Student: The target is an acyl carrier protein from an unclassified Rhodococcus: MTALDVNALQALVDRTFPDDDFIIAMDQRFEDIGFDSLAVLELGSALEKEFGIPLSEPDLYDCNTFGDLAALISAVSPST

The starting antibody Fv, numbered sequentially along each chain, is: VH: QVQLQQPGAELVKPGASVKLSCKASGYTYIYPEMHWVKQRPGRGLEWIGRISHYFEVTKYNEKFKSKATLTVDKPSSTAYMQLSSLTSEDSAVYYCARDEGSPYPSFDYWGQGTTVTVSS VL: QAVVTQESALTTSPGETVTLTCRSSTGAVTTGNQVNWVQEKPDHLFTGLIGGTSNRLPGVPARFSGSLIGNKAALTITGAQTEDEAIYFCALRYSSGWVFGGGTKLTVL

Predicted complex (target, then binder):
């Protein structure tokens, strides 16, 4: 799987939360923009559905930034 | 090298629609976004909207929401913008611009623009 | 709707340092606006210079730098060259989308 950049994550955030206007950055902490633990779980579910990759709640809760999330996705994705 | 190819000109009648193309080449990365920008003579630039190539997620400037429709054709790496119900206010140069999001959203490459002329 | 304001024109000389600014009608410009700077040369030749406020894009000469100064975004050209004569646009990201400034015509004499 090609590594996700900030635009890929932003597109998934936009699709997952169509009524919100989140603007994300890779070094952006979730808490600084009001992206709570429920939002992280919802985004994780969308990522799991989109890419068919396993994302556990403990692993998602260990992420503090969108960059952490991208790194997690890379770590759990099948290598090609 | 990255290139964004646009037709040079389109002459269209009022009330008609036009579909502008932007063919991307020179890169294999699949997540860049394509933005569309309007430039009128002696005026600045207006952002029309963007489309994620891979996810086909769109965002529009509210001013253009009923005017422009953004699509992509993934196999040909071509982005499209359809402009509807054309008036003289739509006569402008329209650019596509690539947004490379590593590490930050960046308008790195631009097409040379398509000049749309709406003639009565 | 936000308005982004730039100087309409600036004049400098080869070797001089010049700073172009970009102001938001909504308040201070921050890193959250993800400021971009773009150069337009004749015949609609647009080139990206800066993204993310200060990140110089690949191939852009080191004399170009982006920053925040006071409440504004700034593009500084340290040691301007004659080929830097162009129109420079900033773009700011808001929740509603991107807004471009009116552009600054830089003349290098």

Tutor: Every structure and every change in binding here is a prediction, with nothing measured.

Student: The first mutant is H:E33A. In heavy-chain CDR-H1, H:E33 rests against target N7. True or false: with this edit, the binder is predicted to bind less well than the start.

Tutor: True, far less well, and no reliable pose emerges. Alanine may leave a gap beside N7. The start remains the incumbent, our best so far. Binder residues carry H: or L:, and target residues have no prefix.

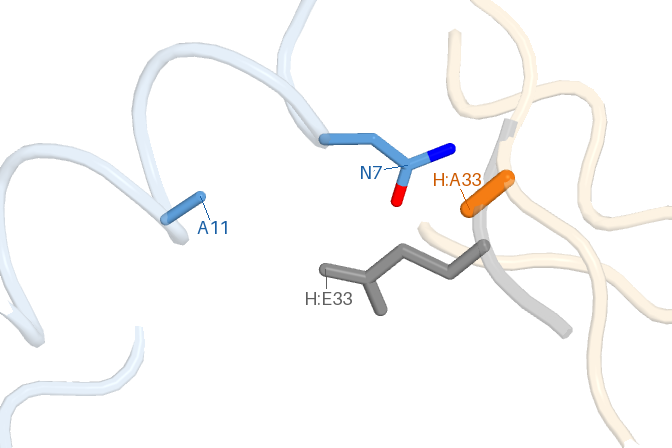
H:E33A near target N7 and A11, with the old side chain gray, the new one orange and target residues blue. Dashes in these pictures mark polar contacts in a single prediction; a bond that most other predictions lack is treated as absent in the text.

Student: In CDR-H3, H:D99 hydrogen-bonds to N7, and H:G101 makes a backbone hydrogen bond with V6. Is H:D99E with H:G101K predicted to strengthen or weaken binding?

Tutor: To weaken it greatly, leaving no trustworthy pose. Longer side chains may crowd a loop lying close to the target, though either edit could be responsible.

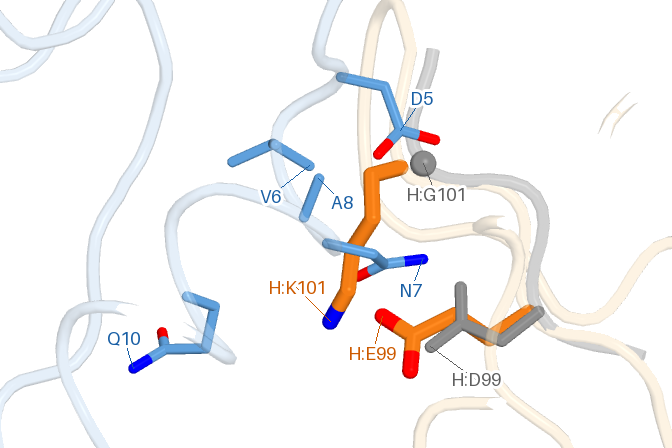
H:G101K and H:D99E laid onto the earlier design's pose, with target D5, V6, N7, A8 and Q10.

Student: H:P103 grazes V6 and M26, while L:S96, in light-chain CDR-L3, has no steady contact. Will the target be bound less tightly after H:P103D and L:S96K?

Tutor: No, more tightly, by prediction, so this becomes the incumbent. H:D103 only brushes the target, but L:K96 forms a salt bridge with D21. That charge pairing is a plausible reason, although neither edit appears alone.

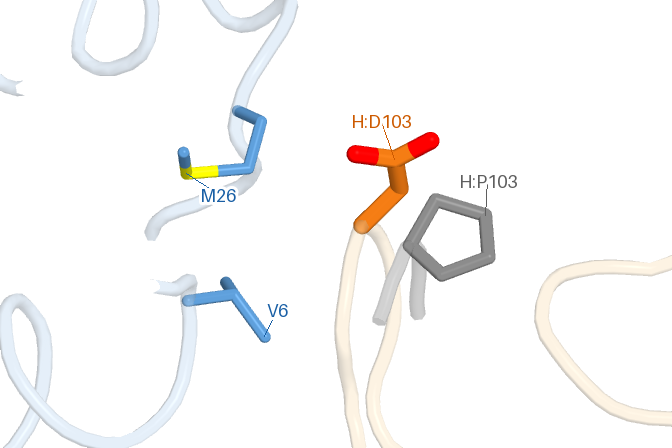
H:P103D with target V6 and M26.

Student: H:S52, in CDR-H2, hardly reaches A11. Could H:S52I cost the binder some of its grip?

Tutor: Yes, the predicted grip loosens sharply, and the pose becomes uncertain. Perhaps a branched side chain lacks room among its present neighbours. The incumbent stays.

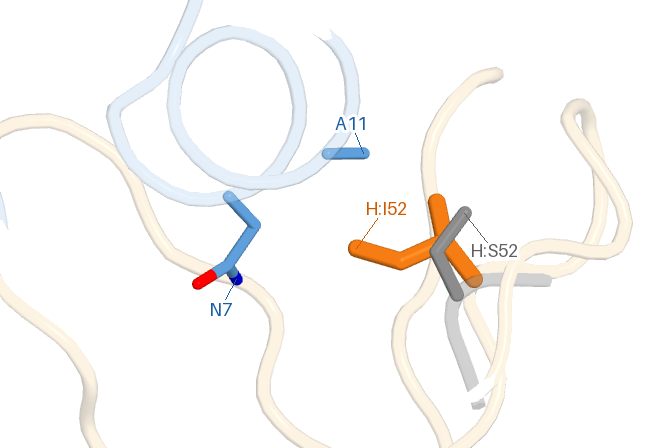
H:S52I with target N7 and A11.

Student: H:Y31 lies against T2, L4, D5 and A8, and its backbone bonds to N7. True or false: with H:Y31F, predicted binding falls below the incumbent's.

Tutor: False; it is about the same, and we keep tyrosine. Phenylalanine covers the same residues, although the N7 bond goes, as does one from H:Y104 to D27. The ring seems to matter more than its hydroxyl.

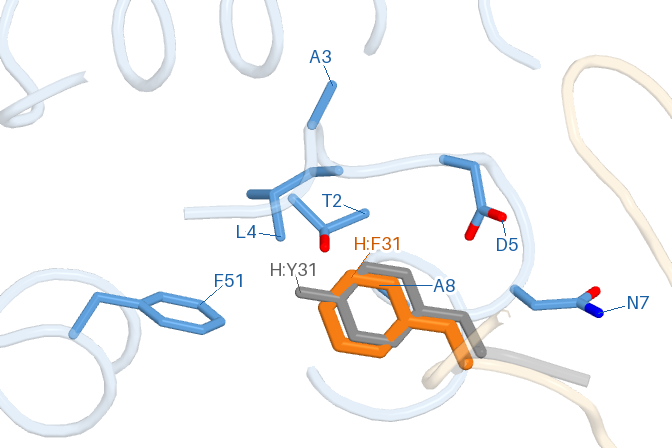
H:Y31F with target T2, A3, L4, D5, N7, A8 and F51.

Student: Now H:E33A and H:S52I come together with H:S102G. H:E33 rests on N7, H:S52 skims A11, and H:S102 skims D5, V6 and M26. Is the mutant predicted to strengthen or weaken binding?

Tutor: To strengthen it, making it the new incumbent. H:A33 scarcely touches N7, while H:I52 packs against N7, Q10 and A11. H:G102 bonds backbone to backbone with V6, and H:D103 does so with M26.

Alanine may free the room isoleucine needs, while isoleucine fills the gap alanine leaves, which would explain why each fares badly alone. Glycine may also let CDR-H3 settle closer, so the credit belongs to the combination.

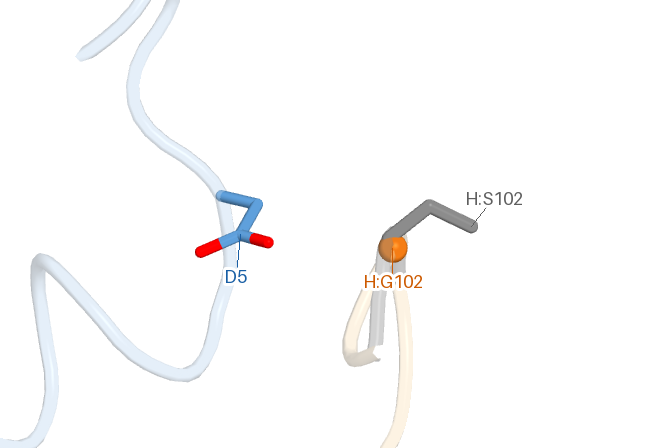
H:S102G with target D5.

Student: H:R50 forms a salt bridge with D14, H:G101 lightly touches D5, V6 and N7, and L:Y94 grazes I23. Will the target be bound less tightly after H:R50M, H:G101S and L:Y94V?

Tutor: Yes, far less tightly in the prediction. H:S101 gains hydrogen bonds to D5, V6 and N7, and L:V94 still grazes I23. Neutral H:M50 loses the salt bridge, although H:K59 now pairs with D14. Losing arginine may be the main cost, but the edits are not separated.

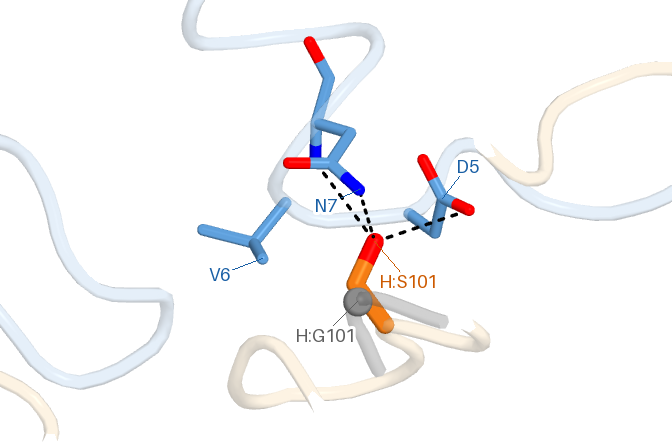
H:G101S with target D5, V6 and N7.

Student: L:S95 just brushes D21 and I23. Could L:S95D cost some grip?

Tutor: No, the predicted grip stays much as before, and the incumbent stands. Aspartate puts a negative charge near D21, which would normally repel. Nearby L:K96 may soften that.

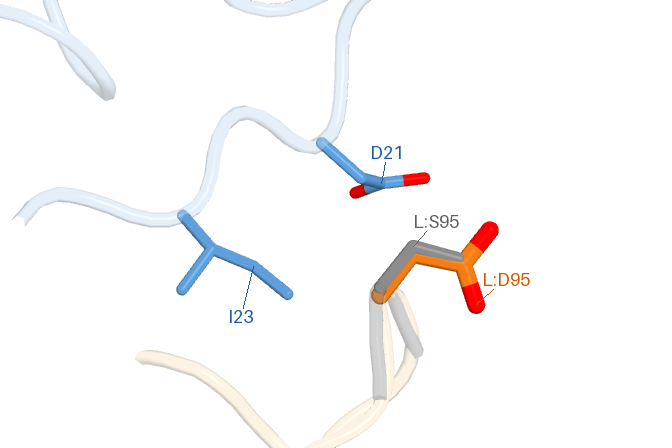
L:S95D with target D21 and I23.

Student: H:G102 has that backbone bond with V6. True or false: with H:G102V, the binder is expected to bind less well than the incumbent.

Tutor: True, much less well. The V6 bond survives, but H:D103 loses its backbone bond to M26, and H:Y104 comes off A25. Valine's bulk and restricted backbone probably distort the loop, which suggests that a small residue suits this position.

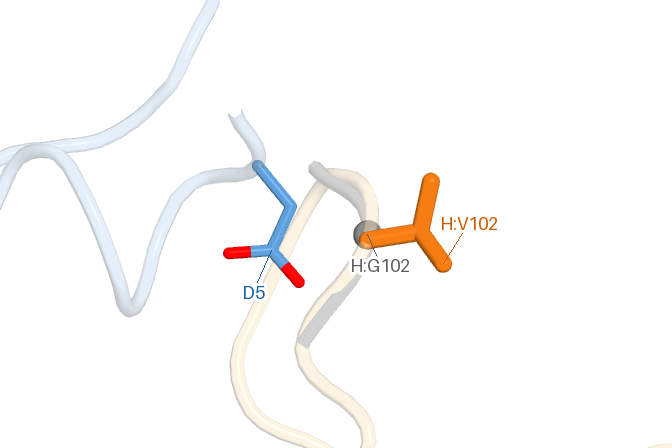
H:G102V with target D5.

Student: H:Y31 now bonds to the T2 backbone and covers T2, L4, D5 and A8. H:E100 barely reaches D5 and N7. Is H:Y31R with H:E100D predicted to strengthen or weaken binding?

Tutor: To weaken it severely, with no dependable pose. A flexible, charged arginine may be a poor substitute for a ring over L4 and A8, but H:E100D could contribute too.

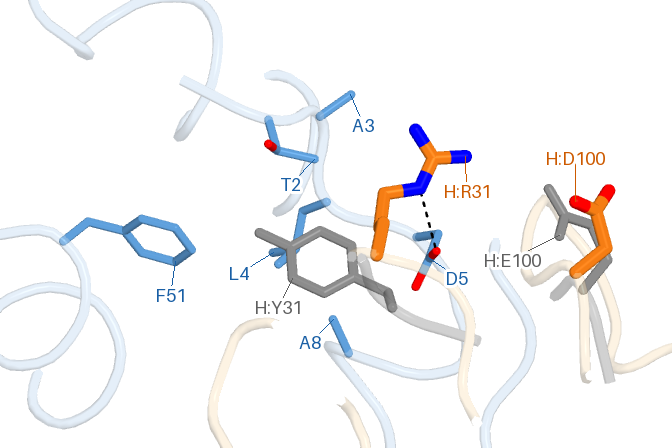
H:Y31R and H:E100D with target T2, A3, L4, D5, A8 and F51.

Student: H:Y54 makes only glancing contact with E50. Will the target be bound less tightly after H:Y54G?

Tutor: Yes, the prediction is far weaker binding. Glycine has no steady contact, and H:Y31 loses its hold on T2 and L4. H:Y54 may therefore brace the neighbouring loop, despite touching so little of the target.

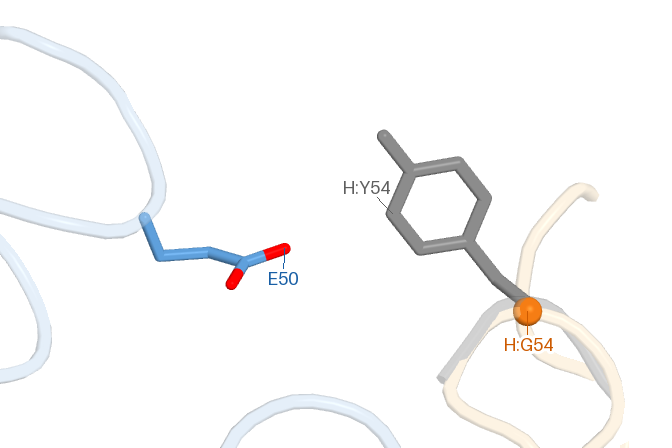
H:Y54G with target E50.

Student: H:D103 packs against M26 and bonds to its backbone, L:R93 rests on I23, and L:S95 skims D21 and I23. Could H:D103E, L:R93Y and L:S95E cost some grip?

Tutor: No, the modelled grip is about the same, so none is carried forward. H:E103 preserves the M26 contacts, L:Y93 keeps I23 and bonds to the D21 backbone, and L:E95 only brushes D21. Elsewhere, L:Q34 loses its bond to the I24 backbone, so gains and losses may cancel.

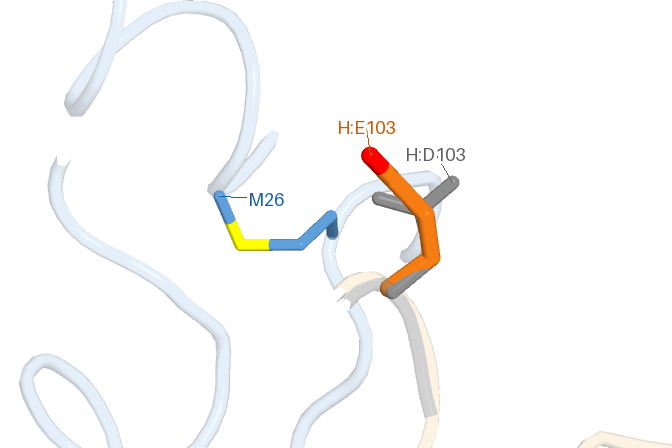
H:D103E with target M26.

Student: Next are H:Y31F, H:D99G and L:Y94L. H:Y31 covers T2, L4, D5 and A8 and bonds to T2, the H:D99 backbone bonds to N7, and L:Y94 grazes I23. True or false: predicted binding drops below the incumbent's.

Tutor: True, it binds less well. H:F31 loses the T2 bond and D5 contact but gains a backbone bond to N7. The other two touch what they did before. H:Y31F is neutral alone in an earlier design, so glycine loosening CDR-H3 is one possibility, though the contacts don't settle it.

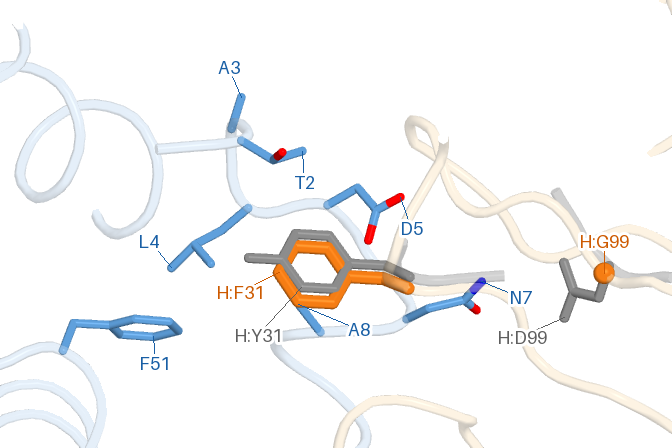
H:Y31F and H:D99G with target T2, A3, L4, D5, N7, A8 and F51.

Student: H:G101 skims D5, V6 and N7, H:D103 holds M26, and H:Y104 lies against A25 and D27, hydrogen-bonding to the latter. Is the H:G101T, H:D103F and H:Y104I mutant predicted to strengthen or weaken binding?

Tutor: To weaken it drastically, and no convincing pose remains. Isoleucine cannot make tyrosine's hydrogen bond, and the other edits add bulk to a close-fitting loop. Any of these could be the cause.

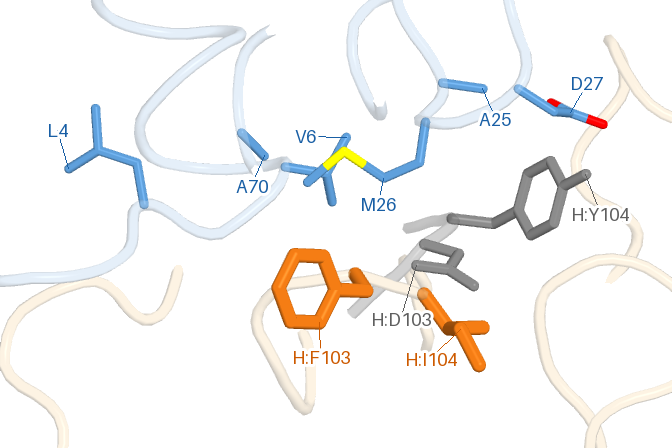
H:D103F and H:Y104I with target L4, V6, A25, M26, D27 and A70.

Student: Back at L:S95, which lightly touches D21 and I23, will the target be bound less tightly after L:S95Y?

Tutor: Yes, less tightly, as modelled. Tyrosine packs against D21, so added contact is no guarantee of improvement. A large ring may sit poorly against that charged group, but the contacts give no clear explanation.

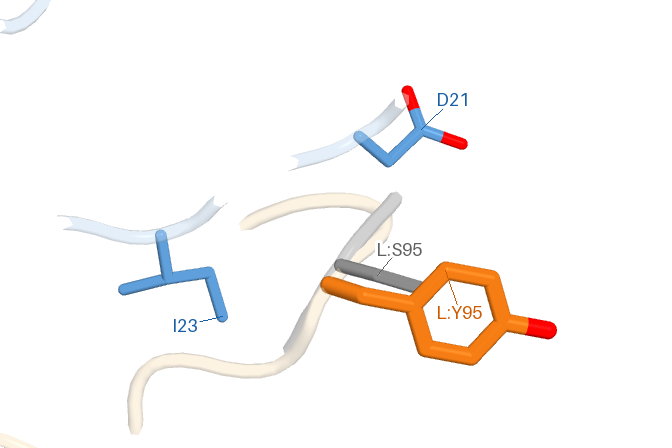
L:S95Y with target D21 and I23.

Student: H:Y29, in CDR-H1, barely meets T2 in the incumbent. Could H:Y29L cost some grip?

Tutor: No, the computed grip is about unchanged, and the edit is not kept. Leucine makes no steady contact, so the ring seems dispensable here. Elsewhere, backbone bonds appear from H:Y31 to N7 and from H:G102 to D5.

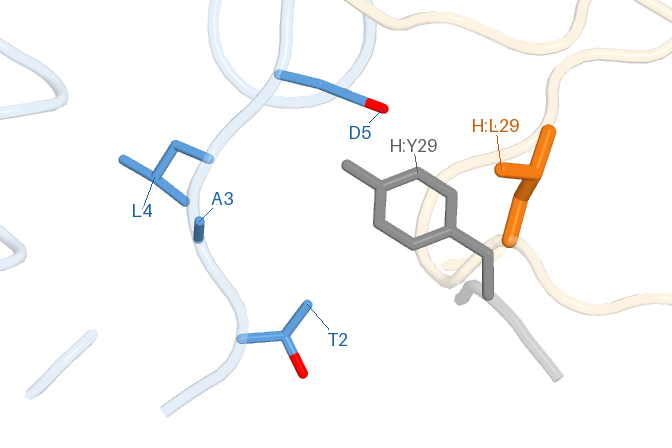
H:Y29L with target T2, A3, L4 and D5.

Student: Take the same H:Y29, with its faint T2 contact. True or false: with H:Y29E, predicted binding is weaker than the incumbent's.

Tutor: False; it binds better and becomes the incumbent. The H:E29 backbone hydrogen-bonds to T2, while H:D99 loses its backbone bond to N7. The H:Y31 and H:G102 bonds appear again, but leucine brings those too, so the T2 bond is the likelier reason. A polar side chain may help this edge of the loop settle into place.

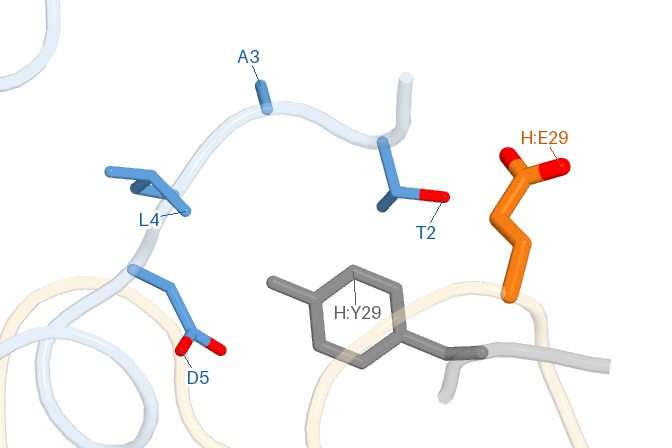
H:Y29E with target T2, A3, L4 and D5.

Student: H:Y104 rests on A25 and D27 and bonds to D27, while L:R93 packs against I23 and now bonds to Q10. Is H:Y104R with L:R93F predicted to strengthen or weaken binding?

Tutor: To weaken it greatly. H:R104 keeps A25 and forms a salt bridge with D27, and L:F93 keeps I23 but loses Q10. The L:K96 salt bridge to D21 and the L:Q34 bond to I24 also disappear. Those losses probably outweigh the new charge pair, though neither edit can be singled out.

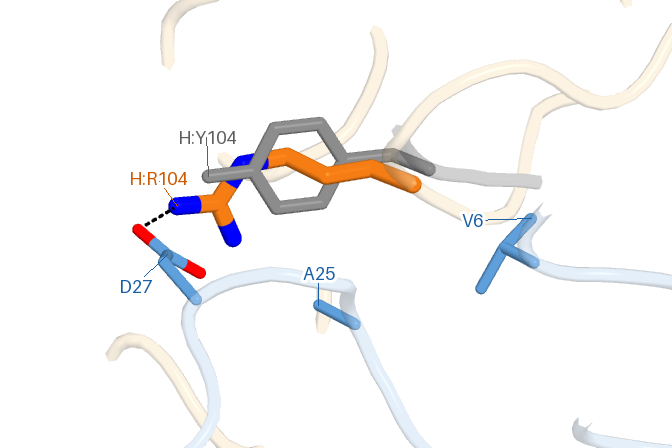
H:Y104R with target V6, A25 and D27.

Student: Which design is best overall?

Tutor: The incumbent carrying H:Y29E, H:E33A, H:S52I, H:S102G, H:P103D and L:S96K. It has a confidently modelled interface and is predicted to bind far better than the start: VH: QVQLQQPGAELVKPGASVKLSCKASGYTEIYPAMHWVKQRPGRGLEWIGRIIHYFEVTKYNEKFKSKATLTVDKPSSTAYMQLSSLTSEDSAVYYCARDEGGDYPSFDYWGQGTTVTVSS VL: QAVVTQESALTTSPGETVTLTCRSSTGAVTTGNQVNWVQEKPDHLFTGLIGGTSNRLPGVPARFSGSLIGNKAALTITGAQTEDEAIYFCALRYSKGWVFGGGTKLTVL

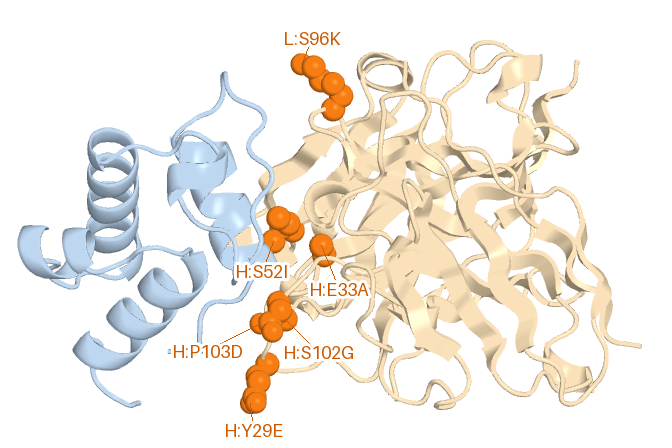
The whole final complex, with the target pale blue, the binder pale orange and side chains that differ from the start as orange spheres.

Student: What does this target want from a binder?

Tutor: The predictions favor nonpolar cover along the target's first helix and the stretch leading into it. That means an aromatic H:Y31 over T2, L4 and A8, H:F55 against A8, A11 and L12, and H:I52 on N7, Q10 and A11, paired with a small H:A33. H:Y54 appears to be needed as support, and glutamate suits H:29 near T2.

They favor positive partners for the target's acids, with H:R50 at D14 and H:K59 and L:K96 at D21. In CDR-H3, they favor glycine at H:102 beside D5 and V6, an acidic residue at H:103 with its backbone bonded to M26, and H:Y104 over A25 and D27.

They argue against bulk at H:102, a large ring at L:95, removing the H:Y54 side chain, and making H:E33A or H:S52I alone. Replacing H:G101, H:R50 or H:Y104 also looks risky, although those edits only ever appear alongside others.